The target is an NlpC/P60 domain-containing protein from Micrococcaceae, and the sequence used here may be just one domain of it. The site spans helix residues near the start of the chain, a few strands and neighboring loops, and mixes nonpolar side chains with polar ones. The binder is a nanobody, numbered sequentially along its chain rather than by an antibody scheme. All structures and binding outcomes here are computed, not measured.

Target sequence: MLAAAYGQLGMTQDCTVLVERALGAAGKPVGDLGPRQFLNHGTVVGDPQPGDMVVQSGHVGIYAGNGQVISSGMNGANQTVVHPLSWLTATGGVTFVRA

Starting nanobody: QVQLQESGGGLVMTGGSLRLSCAVSGRTDSILLLAWFRQAPGKEREFVSGMYVDTGETYSADSVKDRFTISRDKTKNTVYLQMNSLKPEDTAVYYCAAVLRLSPSPTPGISENIYWGQGTQVTVSS

Predicted starting complex, target first:
């Protein structure tokens, strides 16, 4: 999960593509999913660990640890970046899912 | 802007060791993560190992985590990759990268938050 997410840094893609590719690299291939559908692809956890999915109604990313998240679709160019978890929690609730 | 220059690549026998160096210059105060990537012929670039500069916390891909170690010399602005127990599948061009900290208020026209070195070839022979 996490190494595959780091490997995608700088790629232009939608937020779901990042996580779909990461799941595929972890041996858990999925189809084209909307963000909330990732709730069904693992176990909901209270405390995130590096590699866990960070799920919102309109977004999904991968937790990198230390309050950082790897996401695509966070800037106007849809680049894959590392950003604070607080950027997501400021917009609404997040759910952590361990695949 | 940030400039990165790798060195230390070469030919080594299976089971051997190499240490890669990456000299980092320019505006280094905004760097969040220093990392090594690699790309073998006909394959996609993959993450190898990274270090968060503020905490020193490191993370390495499972394929290398017991053999490769990332480290940094703060006084020389240099990041290293110590590669031990090398295998033929480690043969690749190795790239140093710097990932910049994003602003809470994105600046219009900033298109690059990741800077790459030119790469150094590592070849592991049987």
């Amino acid at each position: 999960m996490l190494a595959a997410a780091y490997g995608q840094l700088g790629m232009t893609q939608d937020c779901t593509v990042l996580v779909e590719r990461a799941l595929g690299a972890a041996g858990k291939p999925v189809g084209d999913l909307g963000p909330r559908q990732f709730l069904n692809h693992g176990t909901v956890v209270g405390d995130p660990q590096p590699g866990d999915m960070v799920v919102q109604s309109g977004h999904v990313g991968i937790y990198a640890g230390n309050g950082q998240v790897i996401s695509s679709g966070m800037n106007g160019a849809n680049q894959t970046v590392v950003h604070p978890l607080s950027w997501l929690t400021a917009t609404g609730g997040v759910t952590f899912v361990r695949a | 802007q940030v400039q990165l220059q790798e060195s230390g690549g070469g030919l080594v026998m299976t089971g051997g060791s190499l240490r890669l160096s990456c000299a980092v210059s320019g505006r280094t105060d905004s760097i969040l993560l220093l990392a090594w990537f690699r790309q073998a012929p006909g394959k996609e670039r993959e993450f190898v190992s990274g270090m968060y500069v503020d905490t020193g916390e490191t993370y390495s891909a499972d394929s290398v985590k017991d053999r490769f170690t990332i480290s940094r010399d703060k006084t020389k602005n240099t990041v290293y990759l110590q590669m031990n127990s090398l295998k033929p599948e480690d043969t690749a061009v190795y790239y140093c990268a710097a990932v910049l900290r994003l602003s809470p208020s994105p600046t219009p026209g900033i298109s690059e938050n990741i800077y790459w070195g030119q790469g150094t070839q590592v070849t592991v022979s049987s």

In the starting model, the binder's Leu33, Phe47, Tyr52 and Tyr59 gather around the target's Tyr6. Tyr59 also reaches the target's Leu2 and Ala3, and Glu57 hydrogen bonds to its Asn66. The binder's Leu32 and Val99 meet the target's Val82, while in CDR3, Leu102 rests against the target's Val81 and Trp87, and Ile114 against its Leu9.

## Variant 1: position 109

Mutating glycine 109 to lysine in CDR3 leaves computed binding about the same. Neither residue holds a steady contact with the target. Elsewhere in the loop, the binder's Leu102 picks up the target's His83, and the backbone of Ser103 and Pro104 hydrogen bonds to the target's Trp87 and Ser86, without a clear benefit. The starting design stays the best so far.

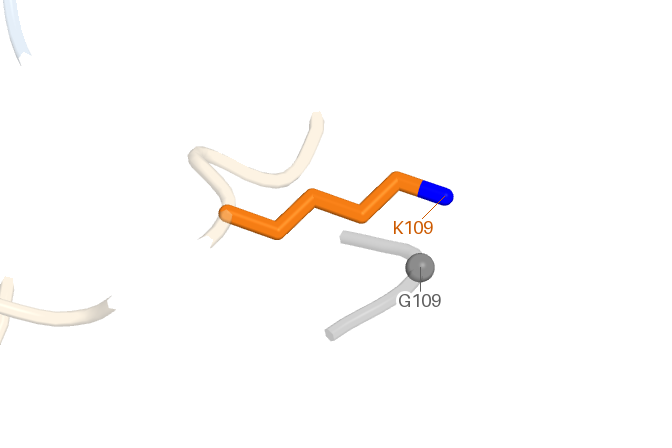
Glycine 109 to lysine, with no target residue near enough to draw; close-ups show the old side chain in gray, the new one in orange and target residues in blue. In every panel, a dashed line is a polar contact in that particular model; the text counts only contacts that most of the models share.

## Variant 2: position 59

Changing tyrosine 59 to arginine in CDR2 brings a large predicted loss. The tyrosine lies against the target's Leu2, Ala3 and Tyr6 and hydrogen bonds to the Ala3 backbone. Arginine keeps Leu2 and reaches Pro50 but gives up the rest, and the binder's Tyr52 no longer nestles against the target's Tyr6. A flexible, charged chain is probably a poor substitute for a broad ring on this largely nonpolar patch. The mutation is dropped.

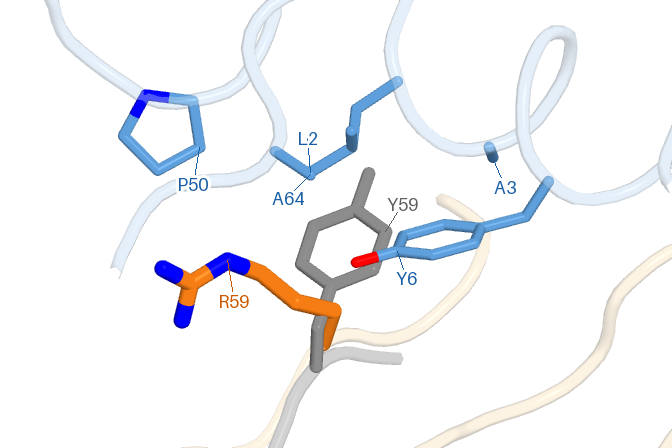
Tyrosine 59 to arginine, with the target's Leu2, Ala3, Tyr6, Pro50 and Ala64.

## Variant 3: positions 52 and 99

Together, tyrosine 52 to phenylalanine in CDR2 and valine 99 to isoleucine in CDR3 are predicted to improve binding. Without the hydroxyl that bonded to the target's Tyr6, the ring at 52 lies along the target's Ala64, Gly65, Asn66 and Gln68. The longer Ile99 keeps the target's Val82 and adds Leu9.

The rest of CDR2 adjusts. The binder's Asp54 and Thr55 engage the target's Asn66, Glu57 shifts its hydrogen bond to that residue's backbone, and Tyr59 loses Tyr6 and its bond to Ala3. A closer fit of CDR2 and better nonpolar filling at 99 could each contribute. Both mutations are carried forward in the best design so far.

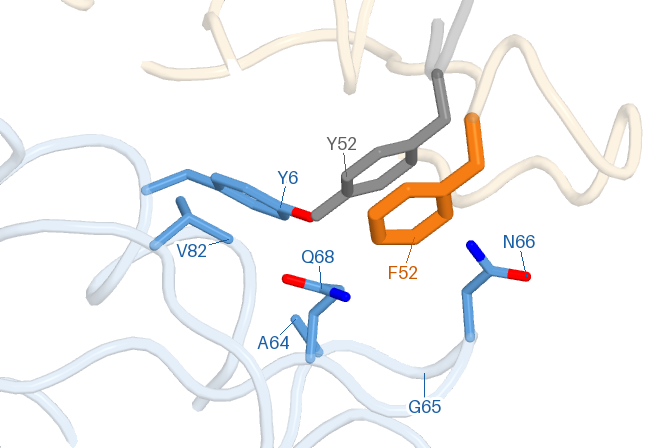
Tyrosine 52 to phenylalanine, among the target's Tyr6, Ala64, Gly65, Asn66, Gln68 and Val82.

## Variant 4: position 112

With glutamate 112 mutated to glutamine in CDR3, computed binding goes up. The glutamate has no lasting contact, whereas glutamine lies against the target's Val81 and Val82 and hydrogen bonds to the Val82 backbone. The binder's Leu102 gains the target's His83, while Ile99 lets go of Val82.

The two side chains are nearly the same size, which points to chemistry as the cause. A neutral amide is easier to bury beside valines than a carboxylate, and it can donate a hydrogen bond as well as accept one. Gln112 joins Phe52 and Ile99 in the best design so far.

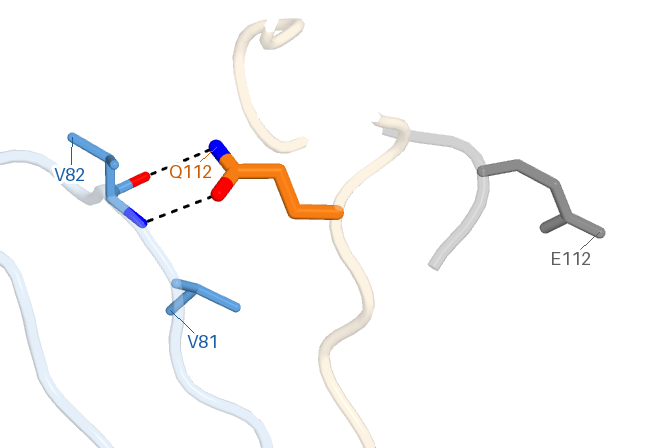
Glutamate 112 to glutamine, beside the target's Val81 and Val82.

## Variant 5: position 111

Serine 111 to glycine, in CDR3, makes no appreciable difference to predicted binding. Both residues only graze the target's Gln79, so the serine hydroxyl seems to contribute little. Contacts from the binder's Phe37 to the target's Tyr6 and from Leu102 to His83 disappear at no evident cost. Ser111 stays.

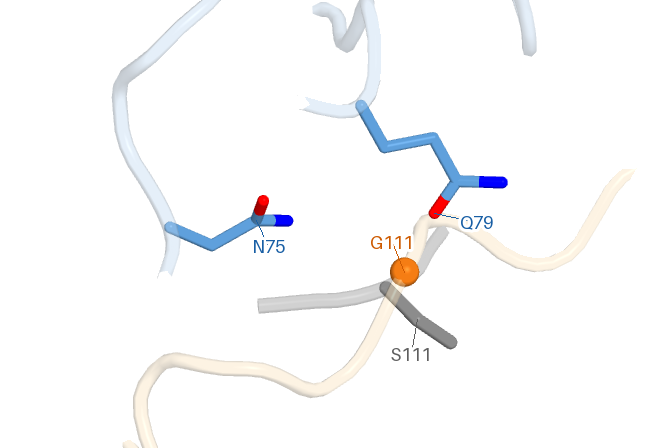
Serine 111 to glycine, near the target's Asn75 and Gln79.

## Variant 6: positions 102 and 114

Combining leucine 102 to isoleucine with isoleucine 114 to aspartate, both in CDR3, is predicted to impair binding. Ile102 retains the target's Val81, His83 and Trp87 and adds Val82. Asp114 loses the contact that isoleucine made with the target's Leu9. A short, charged side chain is an unlikely partner for leucine, making 114 the more obvious suspect, although the altered branching at 102 may also matter. Neither mutation is kept.

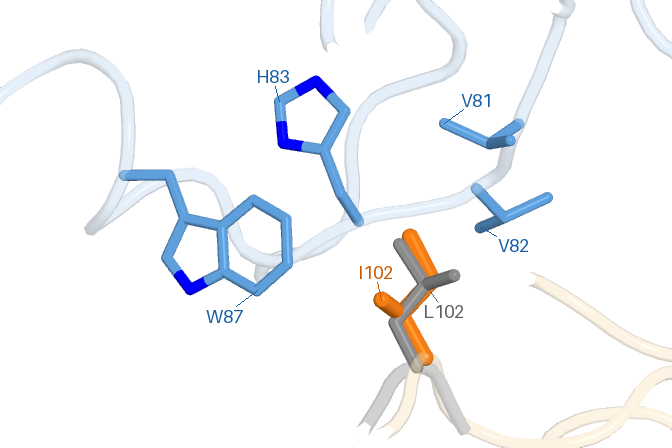
Leucine 102 to isoleucine, with the target's Val81, Val82, His83 and Trp87.

## Variant 7: positions 52 and 114

Computed binding goes down when phenylalanine 52 to tyrosine is paired with isoleucine 114 to lysine. Tyr52 regains its hydrogen bond to the target's Tyr6 and still touches Asn66 and Gln68, but leaves Ala64 and Gly65. Lys114 stays against the target's Leu9 and bonds to its backbone, while the binder's Ile99 loses Leu9 and Leu32 loses Gln68. The new hydrogen bonds apparently do not repay the lost close contacts, though the cost cannot be divided between the mutations. Both are set aside.

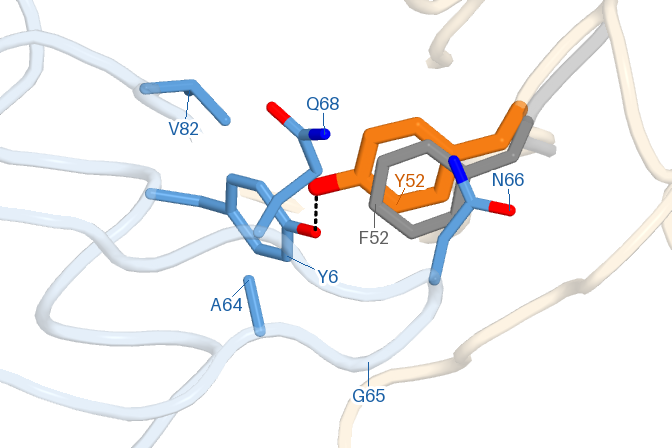
Phenylalanine 52 to tyrosine, shown with the target's Tyr6, Ala64, Gly65, Asn66, Gln68 and Val82.

## Variant 8: position 102

On its own, leucine 102 to glycine gives a predicted loss. Leucine covers the target's Val81, His83 and Trp87, and glycine has no side chain to do so. The backbone of the binder's Ile110 gains a hydrogen bond to the target's Asn75, while Phe37 loses Tyr6. The result suggests that covering the patch around Trp87 is worthwhile, though glycine may also loosen the loop. Leu102 is retained.

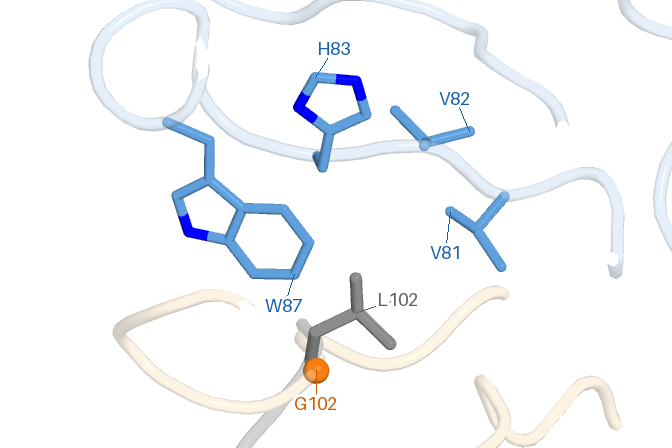
Leucine 102 to glycine, opposite the target's Val81, Val82, His83 and Trp87.

## Variant 9: position 57

After mutation of glutamate 57 to tyrosine in CDR2, computed binding holds about level. Tyrosine touches the target's Gly65 and Asn66 as glutamate does, but lacks the hydrogen bond to the Asn66 backbone. The binder's Phe52 also slips off the target's Ala64 and Gly65. Neither the charge nor the bond at 57 appears essential, and the best design so far is unchanged.

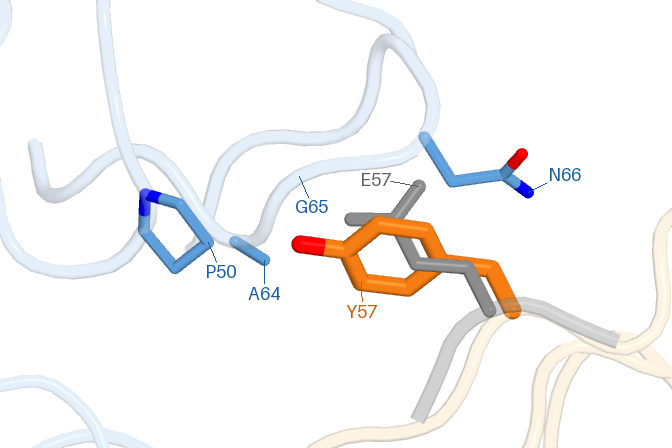
Glutamate 57 to tyrosine, by the target's Pro50, Ala64, Gly65 and Asn66.

## Variant 10: position 33

Leucine 33 to phenylalanine, in CDR1, is predicted to be roughly neutral. Either side chain sits against the target's Tyr6, so there seems to be room for a ring but no reward for it. New backbone hydrogen bonds from CDR3 to the target's Asn75, Ser86 and Trp87 bring no net gain. The design keeps Leu33.

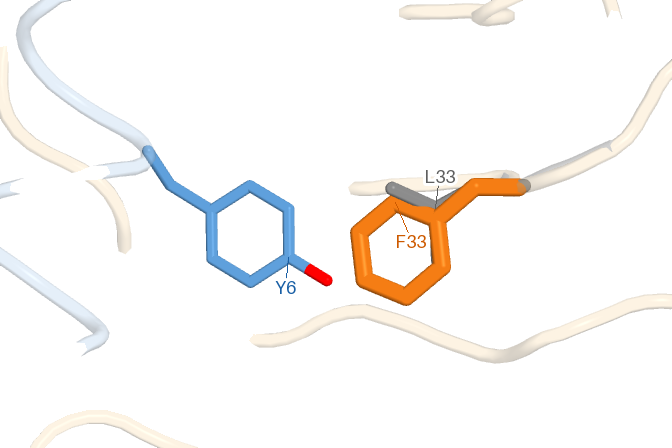
Leucine 33 to phenylalanine, next to the target's Tyr6.

## Variant 11: position 52

Mutating phenylalanine 52 to leucine sends computed binding sharply down. Where phenylalanine spans the target's Ala64, Gly65, Asn66 and Gln68, leucine only brushes Asn66. The binder's Asp54 and Thr55 lose their hydrogen bonds to Asn66 too, and contacts gained in CDR3 do not compensate. Being nonpolar is evidently not enough here. The flat ring probably both fits the target surface and positions its CDR2 neighbors. Phe52 stays.

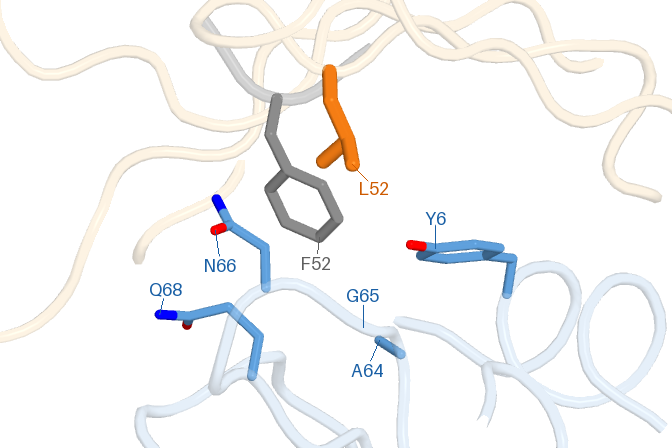
Phenylalanine 52 to leucine, with the target's Tyr6, Ala64, Gly65, Asn66 and Gln68.

## Variant 12: positions 54 and 59

A large predicted loss follows aspartate 54 to glutamine together with tyrosine 59 to isoleucine, both in CDR2. Aspartate's hydrogen bond to the target's Asn66 goes, and glutamine finds no stable partner. Ile59 keeps the target's Leu2 and touches Tyr6, but loses Ala3 and Pro50. The binder's Glu57 also gives up Gly65 and its bond to the Asn66 backbone. As with arginine, removing the ring at 59 may be costly, but the change at 54 could matter as much. Neither is adopted.

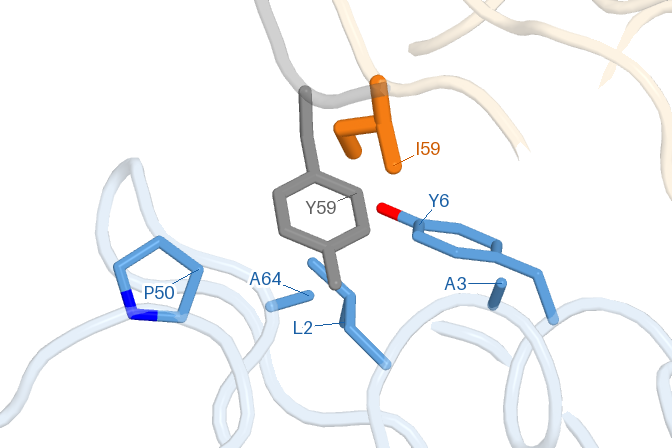
Tyrosine 59 to isoleucine, near the target's Leu2, Ala3, Tyr6, Pro50 and Ala64.

## Variant 13: positions 57 and 110

Predicted binding changes little with glutamate 57 to threonine in CDR2 and isoleucine 110 to valine in CDR3. Thr57 makes only glancing contact with the target's Asn66, without glutamate's hydrogen bond or its reach to Gly65. At 110, close contact with the target's Asn75 gives way to a hydrogen bond from the binder's backbone. Unless the effects cancel, both positions tolerate smaller residues. The pair is not carried forward.

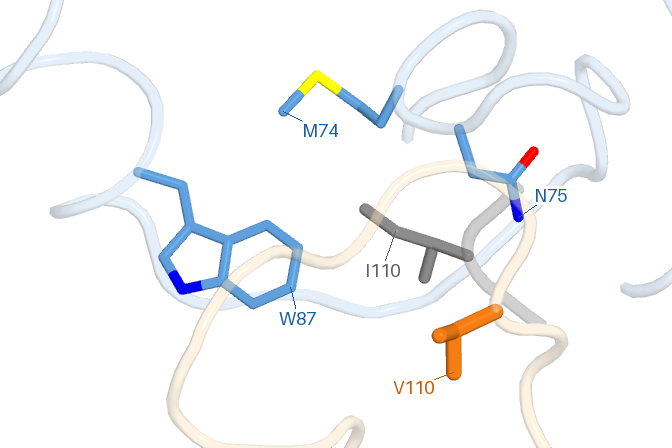
Isoleucine 110 to valine, with the target's Met74, Asn75 and Trp87.

## Variant 14: position 111

Serine 111 to threonine leaves computed binding essentially where it is. Serine skims the target's Gln79, and threonine does the same while also skimming Asn75. A backbone hydrogen bond from the binder's Ser103 to the target's Trp87 appears, again without benefit. As with glycine, position 111 seems too peripheral for a small change to count, and serine stays.

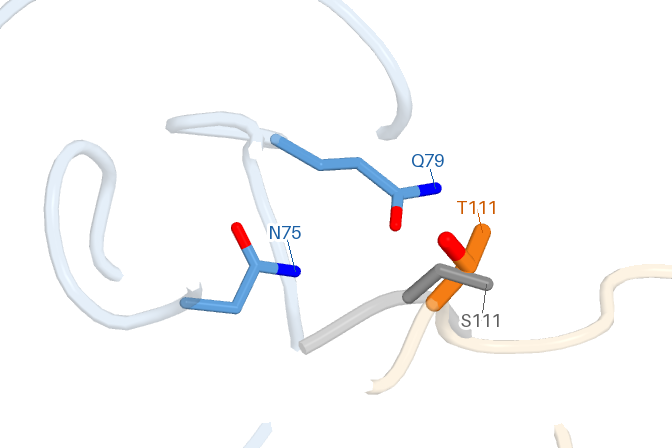
Serine 111 to threonine, beside the target's Asn75 and Gln79.

## Variant 15: positions 99 and 102

Isoleucine 99 to phenylalanine plus leucine 102 to tyrosine, both in CDR3, is predicted to impair binding severely. In the best design so far, Ile99 meets the target's Leu9, and Leu102 meets its Val81, His83 and Trp87. The variant cannot be placed on the target reliably, so its contacts offer no explanation. The bulky rings might crowd the interface or reshape the loop, but that is conjecture. Both mutations are discarded.

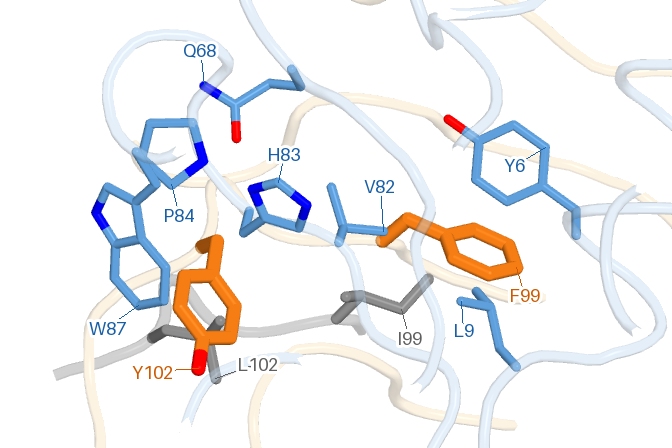
Leucine 102 to tyrosine and isoleucine 99 to phenylalanine, with the target's Tyr6, Leu9, Gln68, Val82, His83, Pro84 and Trp87.

## Variant 16: positions 52 and 102

With phenylalanine 52 to tyrosine and leucine 102 to phenylalanine, computed binding goes down by a large margin. Tyr52 again hydrogen bonds to the target's Tyr6, and this time keeps only Asn66 of its former neighbors. The binder's Asp54 and Glu57 lose their hydrogen bonds to Asn66. Phe102 touches the same target residues as leucine, Val81, His83 and Trp87. The visible disruption is in CDR2, suggesting that the hydroxyl draws the ring out of place, but a cost from the bulk at 102 cannot be excluded. Neither mutation is kept.

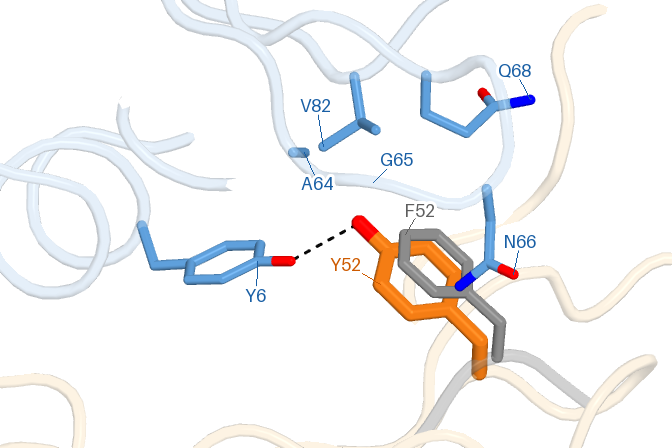
Phenylalanine 52 to tyrosine, amid the target's Tyr6, Ala64, Gly65, Asn66, Gln68 and Val82.

## Variant 17: position 32

The mutation of leucine 32 to tyrosine in CDR1 produces a large predicted loss. Tyrosine keeps leucine's contacts with the target's Gln68 and Val82 and adds a hydrogen bond to Tyr6. However, the binder's Phe37 loses Tyr6, and Phe52 loses Ala64 and Gly65. The larger ring may disturb its neighbors, although similar contacts vanish harmlessly in other variants, so they do not fully explain the drop. Leu32 stays.

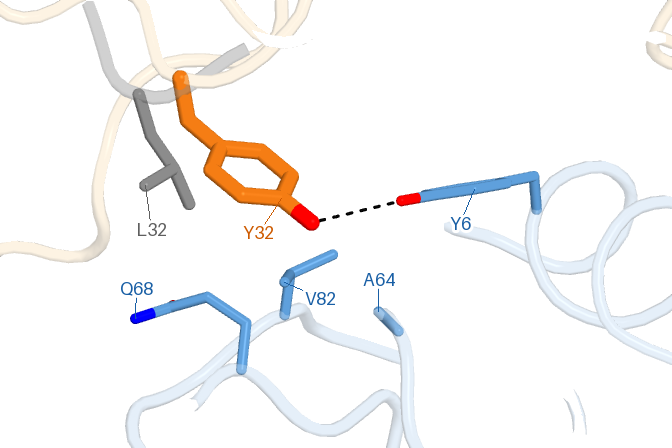
Leucine 32 to tyrosine, with the target's Tyr6, Ala64, Gln68 and Val82.

## What the target wants

The best design overall is variant 4, carrying tyrosine 52 to phenylalanine, valine 99 to isoleucine and glutamate 112 to glutamine. Its predicted binding is far better than that of the starting nanobody, and its interface is modelled with confidence.

Final nanobody: QVQLQESGGGLVMTGGSLRLSCAVSGRTDSILLLAWFRQAPGKEREFVSGMFVDTGETYSADSVKDRFTISRDKTKNTVYLQMNSLKPEDTAVYYCAAILRLSPSPTPGISQNIYWGQGTQVTVSS

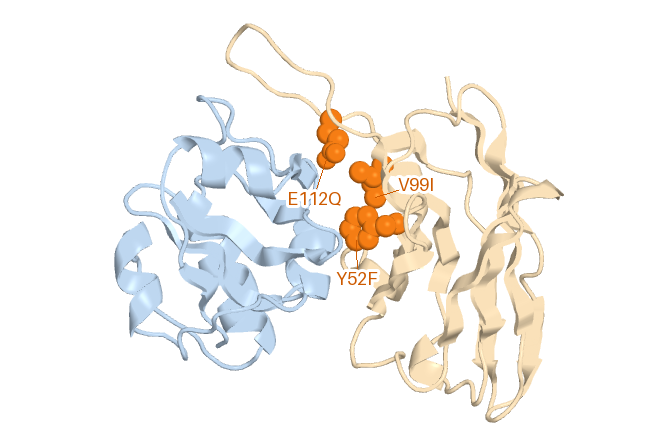
The final complex, with the target in pale blue, the binder in pale orange and the side chains that differ from the start as orange spheres.

In CDR2, the predictions favor phenylalanine at 52, lying along the target's Ala64 to Asn66 and Gln68, with Asp54 and Thr55 hydrogen bonding to Asn66. They also favor keeping Tyr59 over the target's Leu2, Ala3 and Pro50. The binder's Leu33 and framework residues Phe37 and Phe47 provide nonpolar cover for the target's Tyr6.

Elsewhere, they favor medium-sized aliphatic side chains: Leu32 against the target's Gln68 and Val82, Ile99 and Ile114 against its Leu9, and Leu102 against its Val81, His83 and Trp87. The evidence at 99 and 114 comes only from paired mutations. At 112, they favor neutral glutamine, which reaches the backbone of the target's Val82. Binder positions 33, 57, 109, 110 and 111 tolerate the substitutions tried.

The predictions argue against leucine at 52, arginine at 59, tyrosine at 32 and glycine at 102. Less directly, they discourage tyrosine at 52, a charge at 114, and aromatic rings at 99 and 102. An added hydrogen bond, particularly to the target's Tyr6, is not enough to earn a predicted gain, and well-fitted side chains appear to matter more.